Editing an antibody against an HNH nuclease domain protein

The binder covers a patch of its target made of a helix, the loop that follows it and neighbouring strands and loops, a surface that mixes charged and aromatic side chains. The target is an HNH nuclease domain-containing protein from Mycoplasmopsis columbina, possibly just one domain of it, and the binder is an antibody Fv. Every structure and outcome here is an in silico prediction, not a measurement.

Target sequence: MQINRDKALALWEKHYGYRTEAKDFAGRIMYKNAYGNQDSDYGWNIHHIFPVAKGGTNIEHNLVCANIETNWEAGDKINFWANGRLFSVQKVEAINDRKAYEIFELEN

Starting antibody: VH: QVQLKESGPGILQPSQTLSLTCSFSGFSLTDPTTVLSWIRQPSGKGLEWLAHILYSDKKYYNPSLKSRLKISKDTSNNQVFLKITSVDTADTATYYCVQIQKHYWGQGTSVTVSS VL: DIVLTQSPGSLAVSLGQRATISCRASESADFGELTYLHWYQQKPGQPPKLLIYRASNRASGIPDRFSGSGSRTDFTLTINPVEADDVATYYCQQEAGNSVTFGAGTKLEIK

Folding the sequences together gives this model.
Amino acid sequence: MQINRDKALALWEKHYGYRTEAKDFAGRIMYKNAYGNQDSDYGWNIHHIFPVAKGGTNIEHNLVCANIETNWEAGDKINFWANGRLFSVQKVEAINDRKAYEIFELEN
Amino acid sequence: QVQLKESGPGILQPSQTLSLTCSFSGFSLTDPTTVLSWIRQPSGKGLEWLAHILYSDKKYYNPSLKSRLKISKDTSNNQVFLKITSVDTADTATYYCVQIQKHYWGQGTSVTVSS
Amino acid sequence: DIVLTQSPGSLAVSLGQRATISCRASESADFGELTYLHWYQQKPGQPPKLLIYRASNRASGIPDRFSGSGSRTDFTLTINPVEADDVATYYCQQEAGNSVTFGAGTKLEIK
Repeated sequence: MQINRDKALALWEKHYGYRTEAKDFAGRIMYKNAYGNQDSDYGWNIHHIFPVAKGGTNIEHNLVCANIETNWEAGDKINFWANGRLFSVQKVEAINDRKAYEIFELEN
Repeated sequence: QVQLKESGPGILQPSQTLSLTCSFSGFSLTDPTTVLSWIRQPSGKGLEWLAHILYSDKKYYNPSLKSRLKISKDTSNNQVFLKITSVDTADTATYYCVQIQKHYWGQGTSVTVSS
Repeated sequence: DIVLTQSPGSLAVSLGQRATISCRASESADFGELTYLHWYQQKPGQPPKLLIYRASNRASGIPDRFSGSGSRTDFTLTINPVEADDVATYYCQQEAGNSVTFGAGTKLEIK
């Protein structure tokens, strides 16, 4: 499943409002104008909380904005290190009778 | 080079609608990161944010003034507008158009509501 | 709304000395681990000019005698050394909430 640019920018506005700079869940800075820019330290893309390779979908609850480097570190993994921090994707209470997942930082 | 210029009526009477126009150049409302804002300052007093409009046409308003404010844009003519209904003397201020992401401020336009 | 309380309301500082201006927020000025607290300088008859963004980052062209510090609810703008050109009113501004708010301002004078 593919996320188009307009949907990605709408997700940014939903999560960060009028702000044009933000940190992702791993603490990396993103610039709204750097969507998809792999040459920028502040480039970002859509990250699937539950990986597509494992059956994750494009439902809005399964999507977050993430720095491209964070997205690469996460890959298709349920447990991963990103920006020196440890994360786990865990199932949470169902939303509209569909399984939902969230990213939790694990204490280290 | 970024430029923003505000225009408005200068003087109006209580109960009228204040209409302000921001004309700008050096950036575009087609840029997804563009946020245009209105901020006002009464003479000798502090700054008060009024509204934002995003390229997406998403709008944010100061909640204490929300019922009286309407922000809109004309993307093709590089303009943003603000209306304030039912003005009174408390609305007397300098009104600034601001490209908030880049922190560019217009020079402001003075508005006096005279009884 | 996040209320910003600046102190002092005005101060007079000798040339070459340090000026310290405080901004306290009623709620954290953080949103998503990023601090959205900025400092502006405004001279009479002019629009505000950005000095410091995100608490501690100098804007382009701002000399290093301007510095910002603090986190969450307590922030400080420091001008050291104070020069004659620094006579102005200084405002803190936040965008961590759904609304943008400003402090009431601090007027700096040379004594």

Antibody residues carry H: for the heavy chain or L: for the light, and are numbered sequentially along each chain. Residues without a prefix belong to the target. Each mutant is built on the baseline, the best design so far, and compared with it.

What does H:Y55W + L:L34E do? H:Y55, in CDR-H2, only grazes L9 and E13, while L:L34, in CDR-L1, packs against E21, A22 and K23.

Result: The pair is predicted to be harmful. The tryptophan packs on L9 and hydrogen-bonds to E13, and the glutamate forms a salt bridge with K23 but leaves E21 and A22. The new bonds may not repay the lost leucine packing.

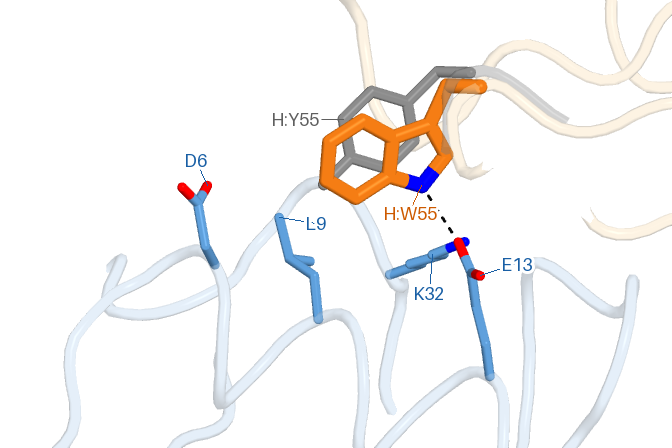
H:Y55W beside D6, L9, E13 and K32, with the old side chain gray, the new one orange and target residues blue. Dashes in these pictures mark polar contacts in a single prediction; some don't hold up in repeat predictions, and the text doesn't count them.

How does H:P32V + L:G97R fare? H:P32, in CDR-H1, rests on L9 and hydrogen-bonds through its backbone to K32. The backbone of L:G97, in CDR-L3, bonds to Y18 and R19.

Result: This is a better predicted binder and becomes the baseline. Both positions keep their contacts, the valine adds packing on N33, and L:S99 gains a backbone bond to Y18. Either edit could be responsible.

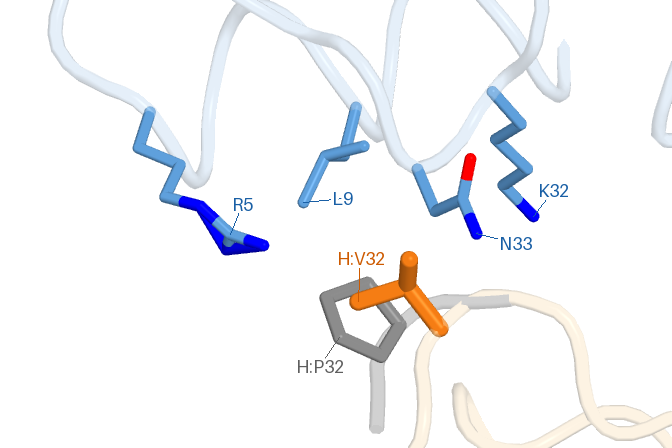
H:P32V with R5, L9, K32 and N33.

What follows from H:Y55H + L:R54W? H:Y55 brushes L9, E13 and K32, and L:R54, in CDR-L2, forms a salt bridge with E21.

Result: The mutant underperforms in silico. The histidine hardly engages, and the tryptophan packs on E21 and I29 but cannot pair with a negative charge. H:Q101 gains contacts while H:V32, H:L54 and L:L34 lose some. The missing salt bridge is a plausible cost.

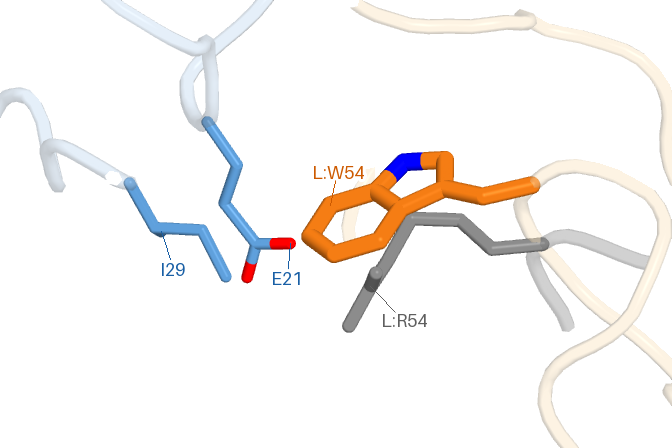
L:R54W with E21 and I29.

What about H:V32I + L:Y36M? H:V32 touches L9, K32 and N33. L:Y36, in CDR-L1, lies against R19 and hydrogen-bonds to the backbone of E21.

Result: These edits are expected to reduce affinity greatly. Isoleucine keeps the valine's contacts and adds packing on K32. Methionine still meets R19 but has no donor for the E21 bond, and L:R97 and L:S99 lose their backbone bonds to Y18. The loss of these bonds may explain the drop.

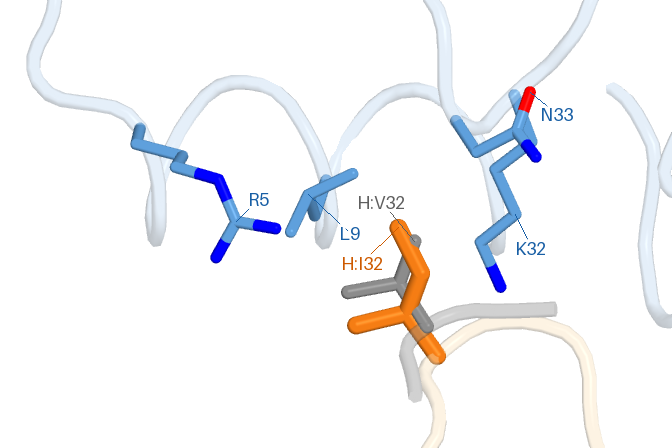
H:V32I with R5, L9, K32 and N33.

How does H:Y55W + L:R97D compare? H:Y55 is in only glancing contact, and L:R97 bonds to Y18 and R19 through its backbone.

Result: The combination is predicted to be deleterious. The tryptophan again reaches L9 and E13, and the aspartate keeps the backbone bonds, so the contacts do not explain the decline. H:Y55W is common to both this mutant and the first, but is never tested alone.

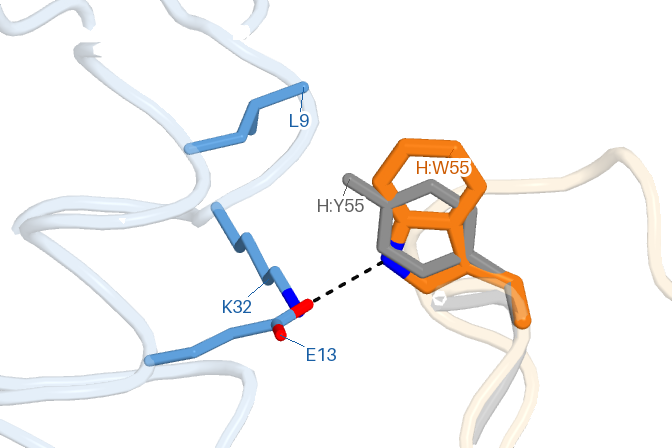
H:Y55W with L9, E13 and K32.

What is the effect of L:E33T + L:R54K? L:E33, in CDR-L1, packs on K23 and forms a salt bridge with R85, while L:R54 pairs with E21.

Result: A poorer predicted binder emerges. Lysine preserves the bridge to E21, but threonine gives up R85 and hydrogen-bonds to K23. L:L34 also slips off A22 and K23, and H:Q101 loses a bond to T20, so the cost may be spread across the interface.

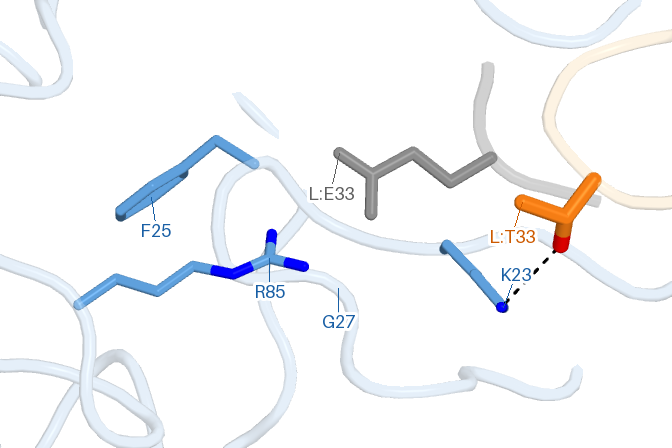
L:E33T with K23, F25, G27 and R85.

What happens with H:S56G + L:Y36N? H:S56, in CDR-H2, hydrogen-bonds to E13, and L:Y36 holds R19 and the E21 backbone.

Result: The mutant underperforms badly in silico, and no pose can be assigned with confidence. Glycine has no hydroxyl for E13, and asparagine is much shorter than tyrosine, so both chains may lose a foothold.

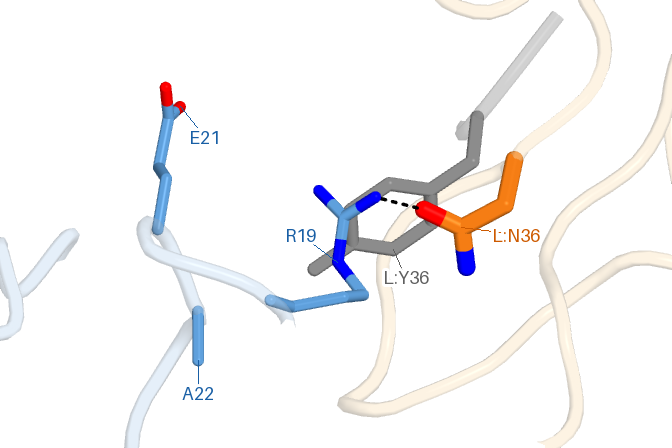
L:Y36N with R19, E21 and A22.

And H:S56P + L:N98S? H:S56 bonds to E13, whereas L:N98, in CDR-L3, just skims Y18 and R19.

Result: The pair is predicted to be very harmful, with no reliable placement on the target. Proline removes the hydroxyl and constrains the backbone, making it the likelier cause, though the asparagine could help shape its own loop.

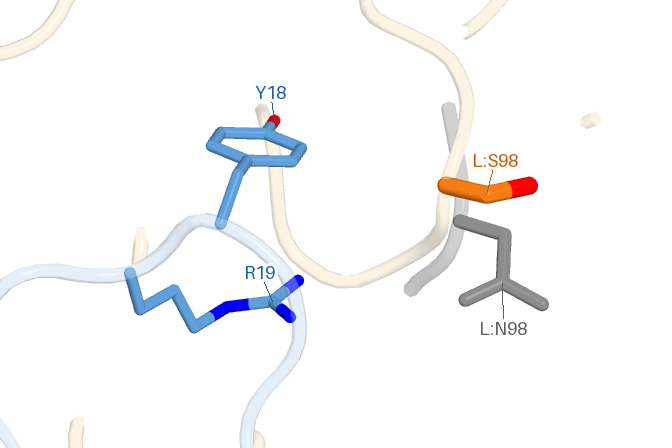
L:N98S with Y18 and R19.

What comes of L:Y36R + L:A96W? L:Y36 contacts R19 and E21, and L:A96, in CDR-L3, sits lightly against Y18 and R19.

Result: Affinity is expected to fall steeply, and the binding position becomes uncertain. A bulky tryptophan might crowd the place where CDR-L3 meets the target loop, but this mutant cannot separate that from the arginine's effect.

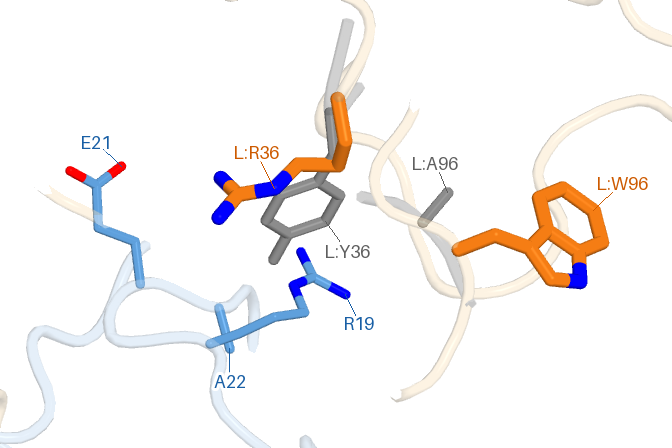
L:Y36R and L:A96W with R19, E21 and A22.

Where does H:H52W + L:Y36L lead? H:H52, in CDR-H2, packs on Y18, and L:Y36 again starts on R19 and E21.

Result: This is a far poorer predicted binder, modelled in a different pose. The tryptophan lands on V92 and F104, and the leucine grazes S88, Q90 and L106. Extra bulk beside Y18, loss of the E21 bond, or both may disfavor the original site.

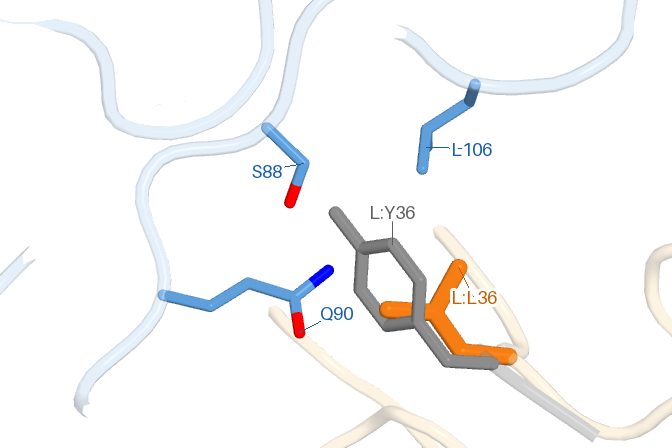
L:Y36L with S88, Q90 and L106, the old binder laid onto the new pose.

What does H:H52I + L:R97G bring? H:H52 lies on Y18, and L:R97, here returned to the starting glycine, makes backbone bonds to Y18 and R19.

Result: The mutant outperforms in silico, and both edits enter the baseline. Isoleucine packs on Y18, perhaps a better nonpolar fit for the ring, and glycine keeps the backbone bonds, suggesting the arginine side chain is unnecessary. H:Q101 gains a bond to the T20 backbone, H:V32 trades packing on L9 for K32, and L:S99 releases Y18.

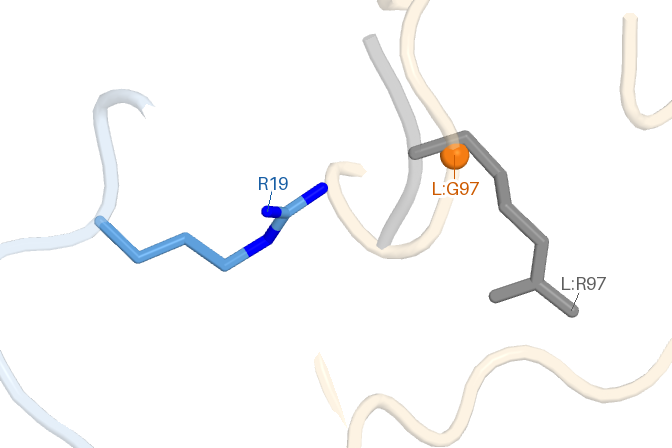
L:R97G with R19.

How does H:T33S + L:Y36R turn out? H:T33, in CDR-H1, packs on T20 and N33, while L:Y36 still holds R19 and E21.

Result: The pair is predicted to be neutral, and the baseline stays. Serine leaves T20 but hydrogen-bonds to N33. Arginine keeps both the R19 packing and the E21 backbone bond despite the like charge nearby, although L:E33 loses R85 and L:F31 loses H15. That tolerance points toward L:A96W in the earlier collapse, though the baselines differ.

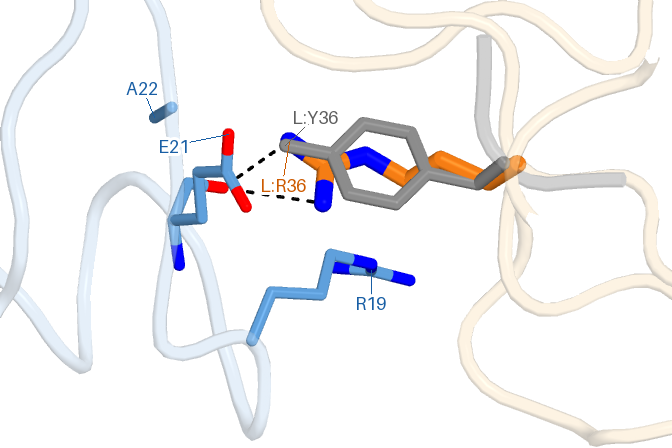
L:Y36R with R19, E21 and A22.

What of H:T33R + H:L54V? H:T33 meets T20 and N33, and H:L54, in CDR-H2, spans E13 and Y18.

Result: These edits are predicted to be strongly deleterious. Arginine keeps only N33 and the shorter valine only Y18. H:K58 and H:Q101 lose their bonds to the backbone of E13 and T20, respectively. Lost reach and a long, positive side chain near K32 may both contribute.

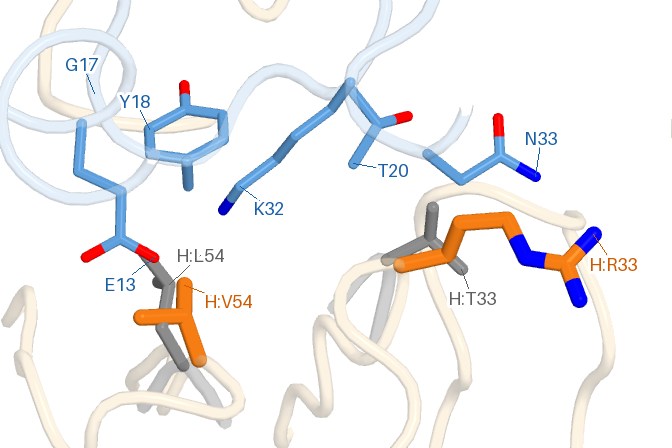
H:L54V and H:T33R with E13, G17, Y18, T20, K32 and N33.

What changes with H:Q101T + L:A96K? H:Q101, in CDR-H3, packs on T20 and hydrogen-bonds to its side chain and backbone. The backbone of L:A96 bonds to R19.

Result: The mutant is expected to reduce affinity. Threonine touches T20 but seems too short for the bonds, the lysine scarcely meets R19, and L:G97 loses its bond to Y18. A weaker hold on this loop is the likely reason.

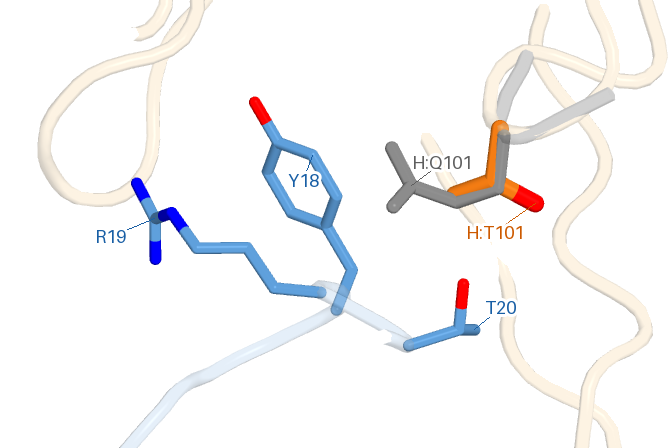
H:Q101T with Y18, R19 and T20.

How does H:T33D + H:K58N perform? H:T33 packs on T20 and N33, and H:K58, in CDR-H2, hydrogen-bonds to the backbone of E13.

Result: The pair is predicted to be beneficial and is carried forward. Aspartate retains the packing and adds a hydrogen bond to N33, asparagine bonds to the E13 side chain, and H:V32 packs on L9 again in place of K32. Short polar side chains seem to suit both spots, though the credit cannot be divided.

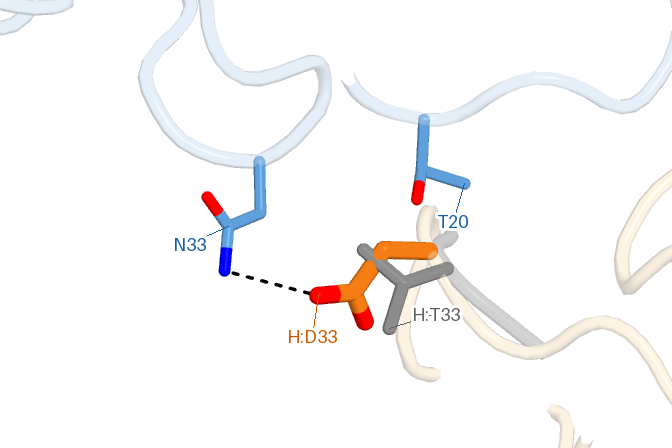
H:T33D with T20 and N33.

What results from H:I52V + H:Y60F? H:I52 packs on Y18, and H:Y60, also in CDR-H2, covers G17 and Y18.

Result: It is a poorer predicted binder. Both smaller residues keep the same partners, so the contacts explain little. The fit around Y18 may be looser, and L:E33 now sits near the like-charged E105.

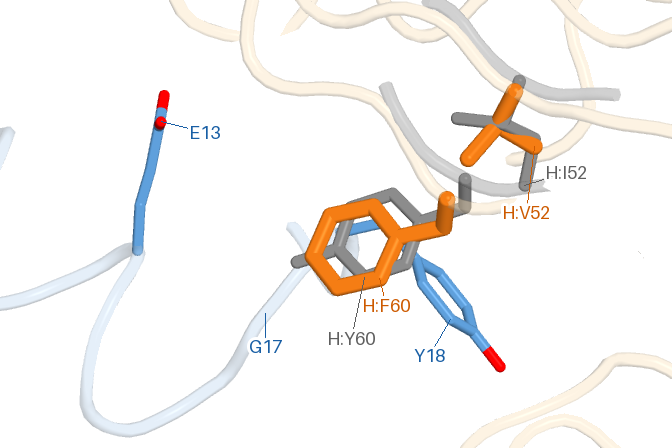
H:Y60F and H:I52V with E13, G17 and Y18.

What does L:F31I + L:E33I do? L:F31, in CDR-L1, lies across H15, Y16 and R19, while L:E33 packs on K23 and pairs with R85.

Result: The mutant underperforms by a wide margin in silico. L:I31 reaches only R19, L:I33 only K23, and H:V32 loses L9. Giving up a broad aromatic face and a salt bridge together probably costs too much.

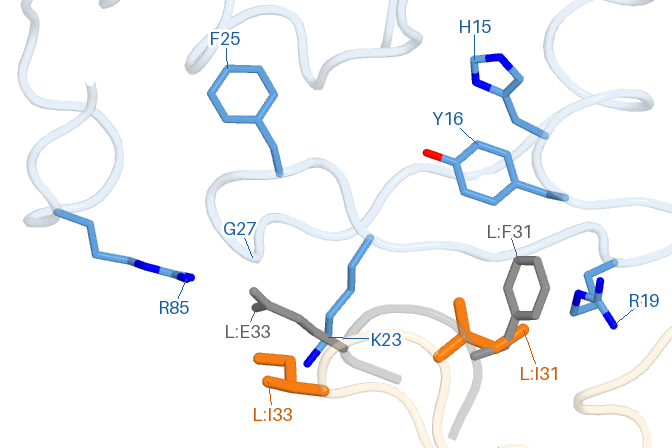
L:E33I and L:F31I with H15, Y16, R19, K23, F25, G27 and R85.

How does H:S56Y + H:N58H fare? Both H:S56 and H:N58 hydrogen-bond to E13.

Result: The edits are predicted to be very harmful. Tyrosine packs along D6, L9, A10 and E13 and bonds to D6 in place of E13, while histidine bonds to and packs on E13. The richer contacts do not explain the fall, but every mutant that replaces H:S56 loses heavily, hinting that its small hydroxyl side chain matters.

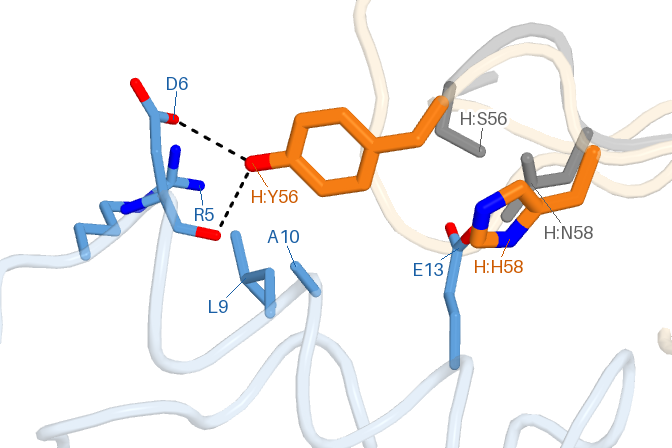
H:S56Y and H:N58H with R5, D6, L9, A10 and E13.

The best design carries H:P32V + H:T33D + H:H52I + H:K58N, with the light chain back at its starting sequence. It is a far better predicted binder than the start, and its interface is modelled with confidence.

Final antibody: VH: QVQLKESGPGILQPSQTLSLTCSFSGFSLTDVDTVLSWIRQPSGKGLEWLAIILYSDNKYYNPSLKSRLKISKDTSNNQVFLKITSVDTADTATYYCVQIQKHYWGQGTSVTVSS VL: DIVLTQSPGSLAVSLGQRATISCRASESADFGELTYLHWYQQKPGQPPKLLIYRASNRASGIPDRFSGSGSRTDFTLTINPVEADDVATYYCQQEAGNSVTFGAGTKLEIK

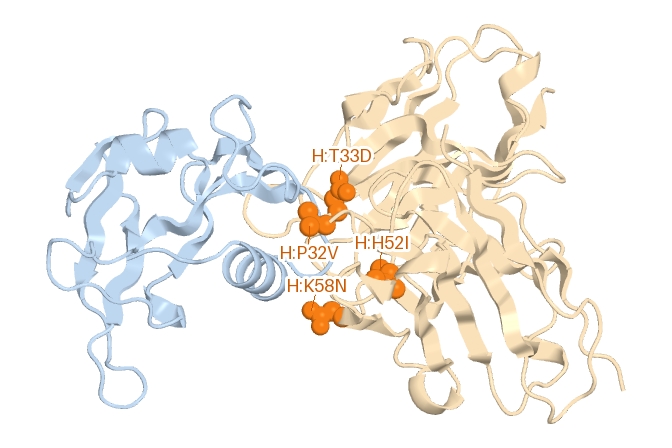
The final complex, with the target pale blue, the binder pale orange and side chains that differ from the start as orange spheres.

What does this target want from a binder? The predictions favor a close hold on the loop from G17 to T20. H:I52, H:L54, H:Y60 and L:V100 surround Y18 with aliphatic and aromatic side chains. L:E95, L:A96 and L:G97 supply backbone hydrogen bonds to the loop, and H:Q101 has the length and polarity to bond to T20.

Around that center, the predictions favor small polar residues facing E13 (H:S56 and H:N58), valine at H:32 against L9 and N33, and aspartate at H:33 bonding to N33. On the light chain they favor an aromatic L:F31, a nonpolar L:L34, and opposite charges for E21 and R85 (L:R54 and L:E33). Position L:36 appears to need a long side chain that can bond to the E21 backbone, as tyrosine does and arginine can.

The predictions disfavor mutants that replace H:S56, lose that E21 bond, shorten H:L54 or H:Q101, or add bulk at H:52, H:55 or L:96 or arginine at H:33. Because the edits come in pairs, these are inferences about individual positions, and extra contacts alone do not guarantee a better predicted binder.